# Minibinder designs against a putative transcriptional regulator

Target, a putative transcriptional regulator: MTQQETLARLVAFYQTLEASKLNQLADIYHSDICLADPVGEHRGLPVVSDYFSSLLKNLRYCRFDVSQTHHFDNNALLIWRMFYAHPSLQGGAEQTLEGSSYIQFRDDKISFQRDYYDMGAMLYEKIPVLGSVIRQLKKRLQP

Starting minibinder: GAEAEAERELEELIQAMARTGLRLVFLLPPDPDADGDYAGLSPAELEARSNAFILRRWRRSPEFQRLYREVEEAIDRVKEARRQ

This is the structural model for those sequences.
């Protein structure tokens, strides 16, 4: 299986996250995978599988529209938009979040993935109470 | 200098604290006692429910509580460094 085939499988997996697809992770990710995002680091296939399982359990749905894929050398970069809904947030309405993934391969599987997304949107637009707490703390720096 | 180091430490702690809140967006189980019929609620009422749900869970987190105190202490260190 080539790096390009692995990348295509990741993109297909991301288009609709489903519990029935979790068995596909071993074809995408190396056993030593480190998946890092602003939530935390997830090391190893069982941990990554549990992370995706938790998303599927807590969200009504989660999917990624990957608009660009750039593969070069032993690396890749994805540009995407995430669509999700949490039953207890925003009245359960669909939310979007733009981001990117930096990917490295080992043995033609993904061994490292770092996801970046818009922290400002998350803190101040999607979950305003988080931003409010931070702003109140930062006000204490004023003279 | 000492002020720049204190400000960098403060920013790092704020980001660490924010990450504990971001975990709630994706990993927080729905709350069936707080979930209700959303029909007829204004945008402000929906936002208030979301904020209450997040704040209830975030405030109970021991990691958030620890980091919040560390941020408060780091703020004091920045203020002390600015006075010197």
């Amino acid at each position: 299986m080539t790096q390009q085939e692995t990348l295509a499988r990741l993109v297909a997996f991301y288009q609709t996250l489903e519990a029935s697809k979790l068995n596909q992770l071993a074809d995408i990710y190396h056993s030593d995978i480190c998946l890092a995002d602003p939530v935390g680091e997830h090391r190893g296939l069982p941990v990554v599988s549990d992370y995706f399982s938790s998303l599927l359990k807590n969200l009504r749905y989660c999917r990624f529209d990957v608009s660009q894929t750039h593969h070069f050398d032993n690396n890749a970069l994805l540009i995407w938009r995430m669509f999700y809904a949490h039953p207890s947030l925003q009245g359960g309405a669909e939310q979007t979040l733009e981001g990117s993934s930096y990917i490295q391969f080992r043995d033609d599987k993904i061994s490292f993935q770092r996801d970046y997304y818009d922290m400002g949107a998350m803190l101040y637009e999607k979950i305003p109470v988080l931003g409010s707490v931070i702003r109140q703390l930062k006000k204490r720096l004023q003279p | 200098g000492a002020e720049a180091e204190a400000e960098r430490e403060l920013e790092e702690l704020i980001q660490a604290m924010a990450r504990t809140g971001l975990r709630l967006v994706f990993l927080l189980p729905p709350d069936p006692d707080a979930d209700g019929d959303y029909a007829g609620l204004s945008p402000a009422e929906l936002e208030a429910r979301s904020n209450a749900f997040i704040l209830r869970r975030w405030r109970r987190s021991p990691e958030f509580q620890r980091l919040y105190r560390e941020v408060e202490e780091a703020i004091d260190r920045v203020k002390e460094a600015r006075r010197q």

All structures and binding effects here are model predictions and may differ from what experiments would show.

## Contacts along the binder's helices

The L27V and I54K changes together were predicted to hurt binding severely. Binder L27, in helix 1, had packed against target Y51, with a backbone hydrogen bond to target N58. Binder I54, in helix 2, had lain against target L89, I127 and V129. The variant could not be placed reliably on the target. A charged lysine would suit that hydrophobic patch poorly, and valine has less reach than leucine, but neither mutation was tested alone.

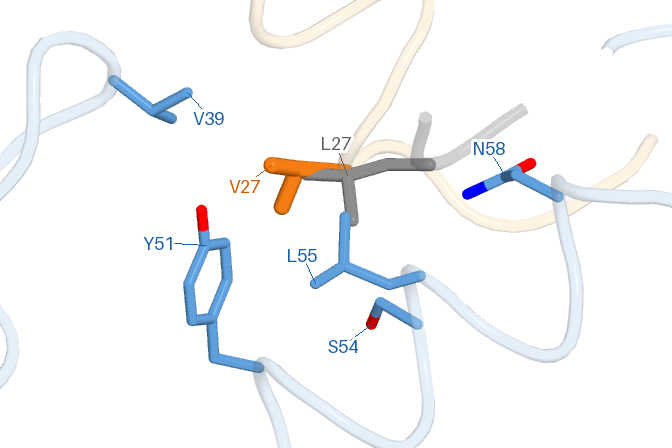
L27V with target V39, Y51, S54, L55 and N58, showing the old side chain in gray, the new one in orange and target residues in blue. Each close-up shows one of several predicted models, with close polar atoms joined by dashes; the discussion ignores those that don't recur across predictions.

As far as predicted binding went, E11L with E47Y was detrimental relative to the starting design, still the running best. Binder E11, in helix 1, had formed a salt bridge with target K138, and binder E47, in helix 2, had rested on target P128. Leucine cannot pair with a lysine's charge, which may have mattered, although the variant's position was too uncertain to assign new contacts.

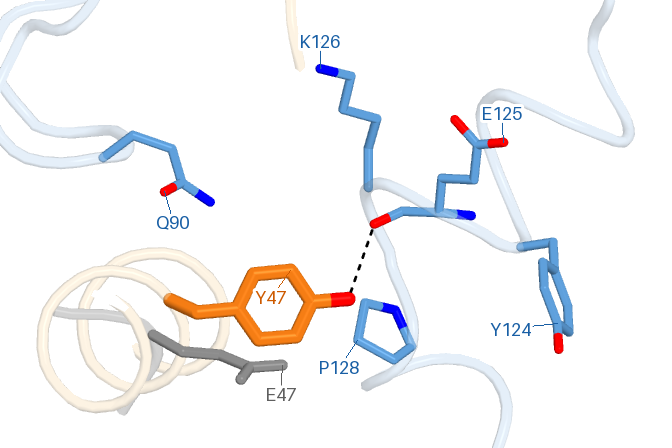
E47Y with target Q90, Y124, E125, K126 and P128.

N51D with Y68F amounted to a predicted downgrade to binding. Binder N51, in helix 2, had touched target V129, and binder Y68, in helix 3, had packed against target L137. No dependable complex emerged. Aspartate may have put an unwelcome charge beside the hydrophobic valine, but the loss of the tyrosine hydroxyl could also have contributed.

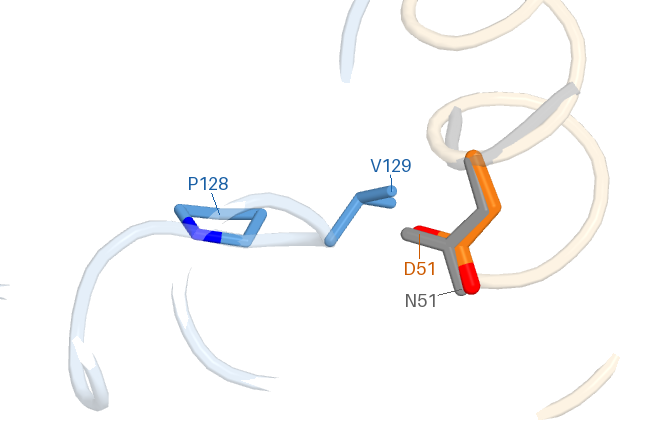
N51D with target P128 and V129.

## Helix 1, its adjoining loop and the surface around target I127

The L22M and L28G variant was predicted to be far better able to bind the target. Binder L22, in helix 1, had contacted target M119 and M122, and methionine kept these while also reaching V39, L123 and I127. Its longer, flexible chain probably fitted this hydrophobic surface more fully. In the binder's loop, G28 made a backbone hydrogen bond to target N58, whereas L28 had bonded to target H86. Binder V25 now bonded to H86 instead, and binder L27 gave up its bond to N58. Glycine's flexibility may have allowed this exchange. Both mutations were carried forward in the new running best.

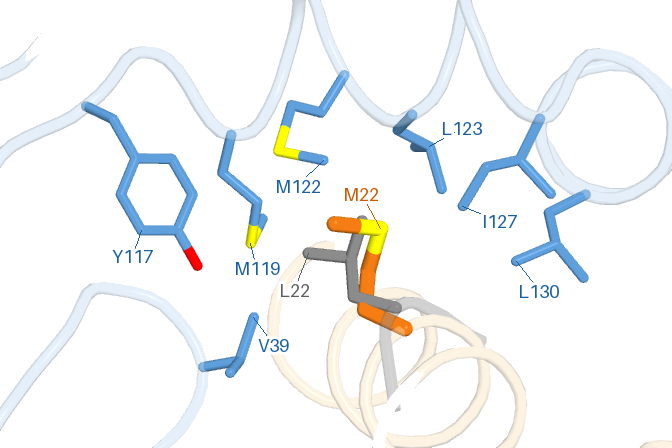
L22M with target V39, Y117, M119, M122, L123, I127 and L130.

The V25I and W58L changes were predicted to hurt binding. In helix 1, binder I25 kept the backbone bond to target H86 and the contact with I127, but lost valine's packing against H86 and L89. In helix 2, binder L58 still touched target L130 but, unlike tryptophan, did not reach V133. Binder E11 also lost its salt bridge. The results suggested a poorer fit for a larger side chain at 25, a smaller one at 58, or both.

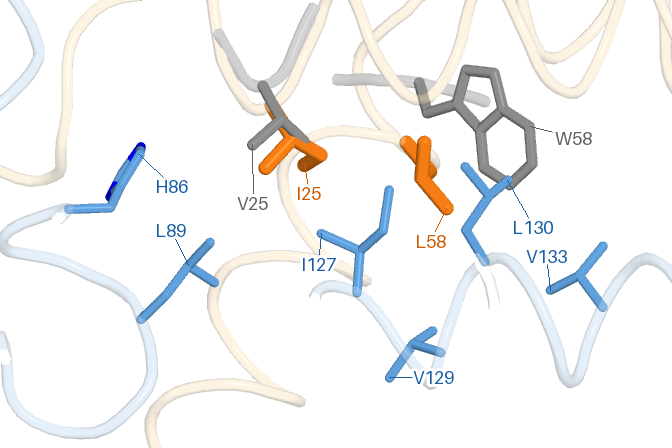
V25I and W58L with target H86, L89, I127, V129, L130 and V133.

For modelled binding, N51Q with E72L was beneficial. Binder Q51 retained the contact with target V129, added packing against P128 and hydrogen-bonded to the V129 backbone. Its extra methylene apparently brought a neutral amide within reach, an option that the shorter, charged aspartate would have lacked. In helix 3, binder L72 gave up glutamate's salt bridge with target R140 but packed against both R140 and L137. The share due to each mutation was unresolved, and this design became the running best.

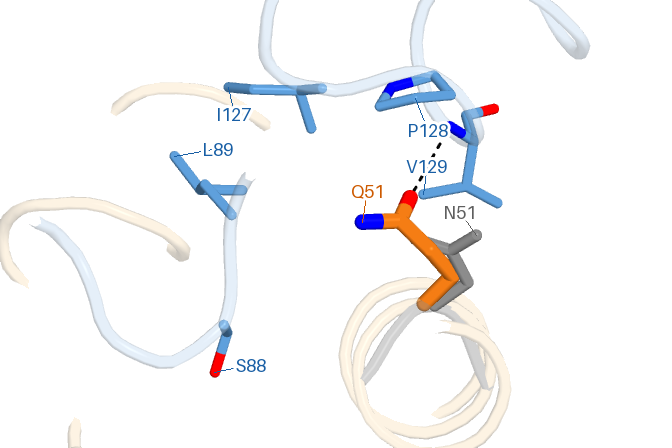
N51Q with target S88, L89, I127, P128 and V129.

## Packing near target L141 and the H86–L89 loop

L10W with V78A came out as a large downgrade to predicted binding. Binder L10, in helix 1, and V78, in helix 3, had both packed against target L141, and the variant had no well-defined position on the target. Tryptophan may have crowded this site, while alanine would have offered L141 less hydrophobic surface.

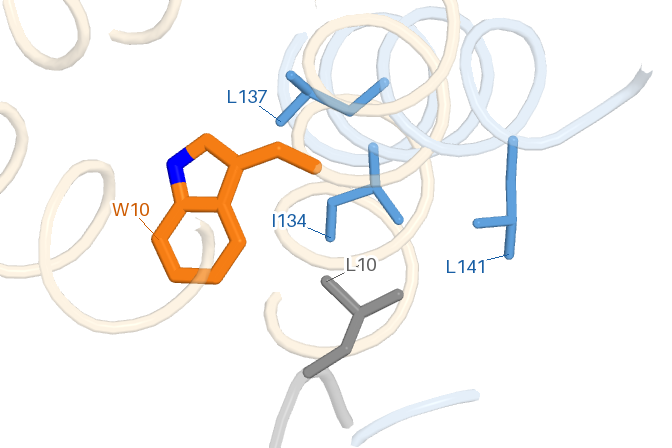
L10W with target I134, L137 and L141, with the variant laid onto the earlier design's pose.

The S50F and Y68W variant was expected to be less able to bind than the running best. Binder S50, in helix 2, had touched target S88, and phenylalanine extended this to H86 and L89. Binder W68 contacted target L137 just as tyrosine had. Elsewhere, despite some gains, binder V25 lost its packing against target H86, and binder M22 against target M122. The added bulk may have disturbed helix 1 more than it helped locally.

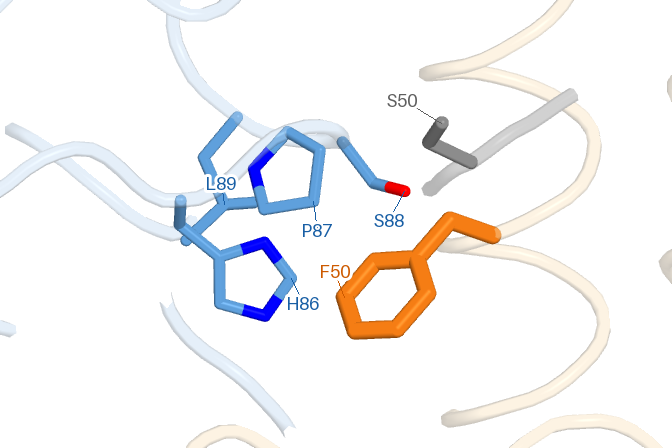
S50F with target H86, P87, S88 and L89.

The G21A and V25I changes, both in helix 1, hurt binding in the prediction. Binder A21 packed against target L130, which glycine had only grazed. Binder I25 again lost the packing against target H86 and L89, while binder M22 lost target L123 and binder F26 lost target L55. The recurring loss at 25 suggested that valine fitted better, although V25I was never tested alone.

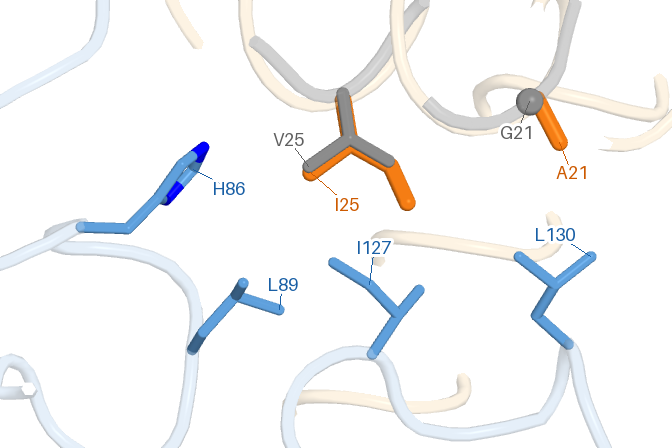
V25I and G21A with target H86, L89, I127 and L130.

## Binder helix 2 and the end of helix 3

In terms of computed binding, S50F with K79E was strongly detrimental. Binder F50 reached beyond target S88 to L89 and I127, but the hydrogen bonds from binder E47 and Q51 to the target backbone disappeared. Binder K79, in helix 3, had packed against target L141 and hydrogen-bonded to the R140 backbone, whereas glutamate made no lasting contact. A carboxylate cannot replace lysine as a donor to a backbone carbonyl, which plausibly explained part of the decline.

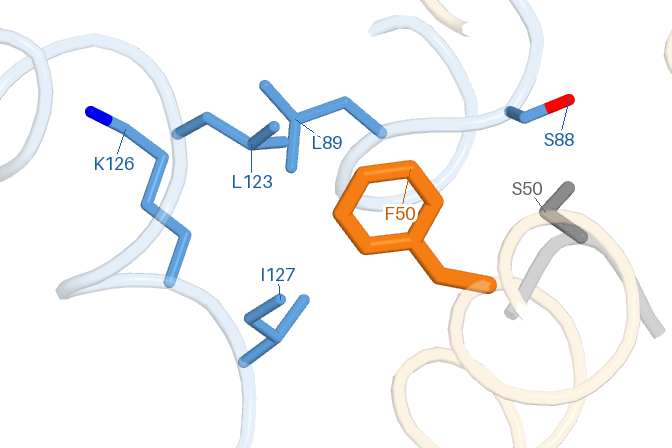
S50F with target S88, L89, L123, K126 and I127, with the old binder laid onto the new pose.

E3R with S50F represented a major predicted downgrade to binding. Binder position 3, early in helix 1, had no stable contact with the target as either residue. Binder F50 lay against target H86, S88 and L89, while binder V25 lost its packing against H86 and L89 and binder F26 lost target L55. This suggested that the ring competed with helix 1 for the target loop, though an indirect effect of the charge reversal could not be excluded.

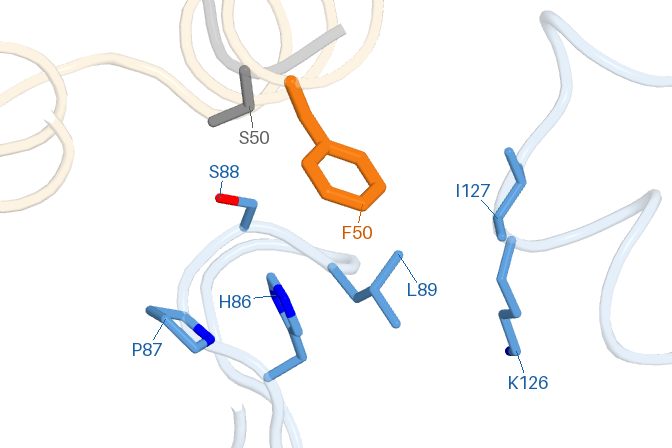
S50F with target H86, P87, S88, L89, K126 and I127.

The D33E and K79E variant was modelled as much less able to bind the target. Binder loop position 33 made no persistent contact before or after, whereas E79 again lost lysine's hold on target R140 and L141. The binder shifted, with its I14 leaving target I134 and K138 and its M17 leaving target L137. Since D33E was conservative, K79E was the likelier cause.

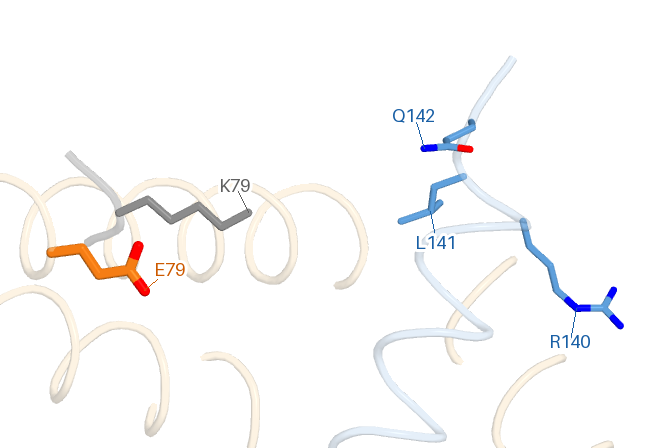
K79E with target R140, L141 and Q142.

The I14V and S50F changes were expected to hurt binding. In helix 1, binder V14 preserved isoleucine's contacts with target I134 and K138. Binder F50 once more spread onto target H86 and L89 as binder V25 lost its packing there. Every design containing S50F fell below the running best, consistent with a preference for a small residue beside this loop.

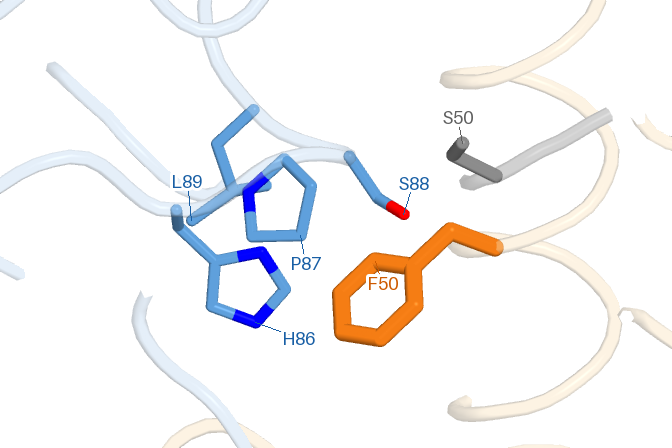
S50F with target H86, P87, S88 and L89.

## Binder helices 1 and 3 and the loop near target R60

As far as binding the target went, I75V with R82Y was predicted to be highly detrimental. Both sat in helix 3. Binder I75 had packed against target L137, R140 and L141, but the shorter valine retained only L137. Binder R82 had hydrogen-bonded to the L141 backbone, and tyrosine found no stable partner. The binder moved, and its M22 lost target I127, suggesting that this end helped position the rest of the interface.

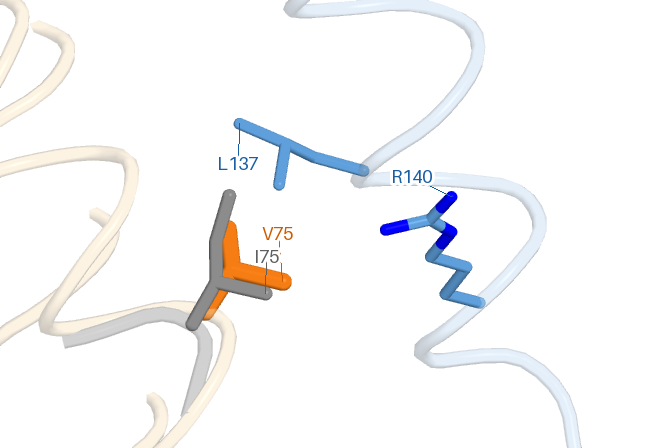
I75V with target L137 and R140, with the old binder laid onto the new pose.

A18I with D35V was a steep downgrade to modelled binding. Binder A18, in helix 1, had only brushed target M119, L123 and I134, while isoleucine packed against M119, L130 and I134. However, nearby binder I14 lost target I134 and K138, perhaps displaced by the added bulk. In the binder's loop, V35 lost aspartate's salt bridge with target R60 and made no lasting contact. Either effect could have outweighed the new packing.

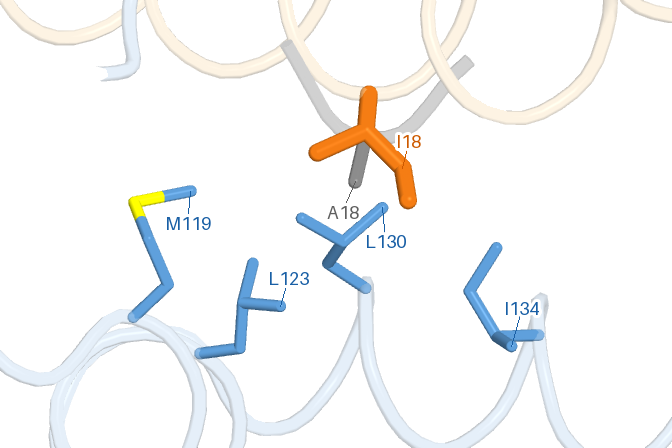
A18I with target M119, L123, L130 and I134.

The M22L and R82Q variant was predicted to be far less able to bind. Restoring leucine at binder position 22 kept target V39, M119 and L123 and added P38, but gave up M122 and I127. Binder Q82, shorter than arginine and uncharged, lost the hydrogen bond to the target L141 backbone and only skimmed R140. The result agreed with the earlier case for methionine, although R82Q could also have accounted for it.

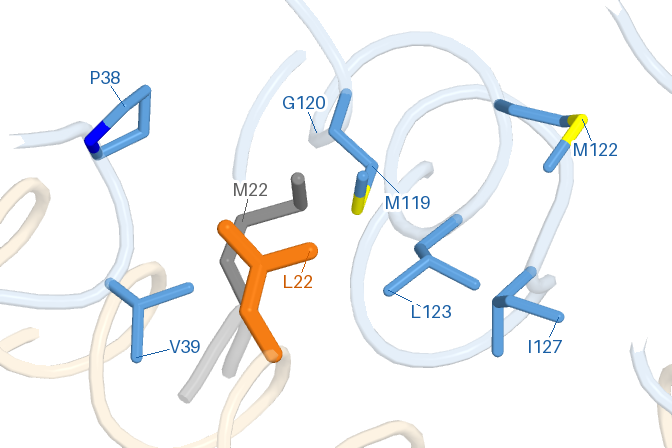
M22L with target P38, V39, M119, G120, M122, L123 and I127.

The L10F and K79F changes were computed to hurt binding greatly. Binder F10 added target L137 to leucine's contact with L141. Binder F79 packed against target R140 but lost the backbone hydrogen bond and the L141 contact. The binder shifted, and its I14, M17 and M22 lost target K138, L137 and I127, respectively. As with glutamate, the lack of a side-chain donor at 79 may have mattered, as may aromatic bulk at 10.

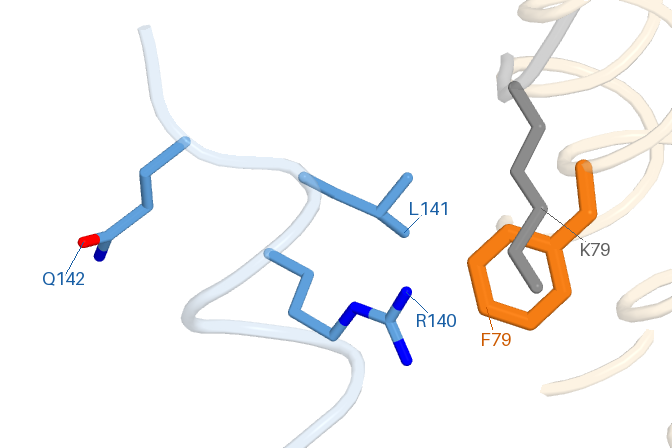
K79F with target R140, L141 and Q142.

## The whole interface

The best design overall carried L22M, L28G, N51Q and E72L. It had a confidently modelled interface and was predicted to bind far better than the starting design.

Final minibinder: GAEAEAERELEELIQAMARTGMRLVFLGPPDPDADGDYAGLSPAELEARSQAFILRRWRRSPEFQRLYREVLEAIDRVKEARRQ

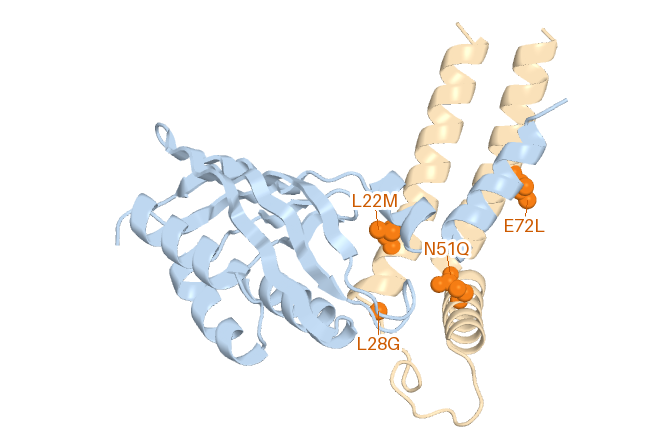
The whole final complex, with the target in pale blue, the binder in pale orange and side chains that differ from the start as orange spheres.

Because mutations came in pairs, preferences at single positions remained inferences. At the hydrophobic centre, the predictions favored a flexible methionine at binder position 22, spanning target V39, M119, M122, L123 and I127. Beside it, they favored binder V25 and F26 against target H86 and L89, followed by L27 on target Y51 and a glycine at 28 whose backbone could bond to target N58.

Along the target's P128–L141 stretch, they favored hydrophobic side chains of matched size: binder I54 on V129, W58 on L130 and V133, L72 and I75 on L137 and R140, and L10 and V78 on L141. The preferred polar contacts came from long hydrogen-bond donors, with binder Q51, K79 and R82 reaching the backbone of target V129, R140 and L141, respectively. Binder D35 supplied an acidic partner for target R60.

The predictions argued against charge beside target V129, replacing binder K79 or R82, and shortening binder W58 or I75. They also disfavored extra bulk at binder positions 10, 18, 25 and especially 50, where new local contacts repeatedly came with losses elsewhere in the interface.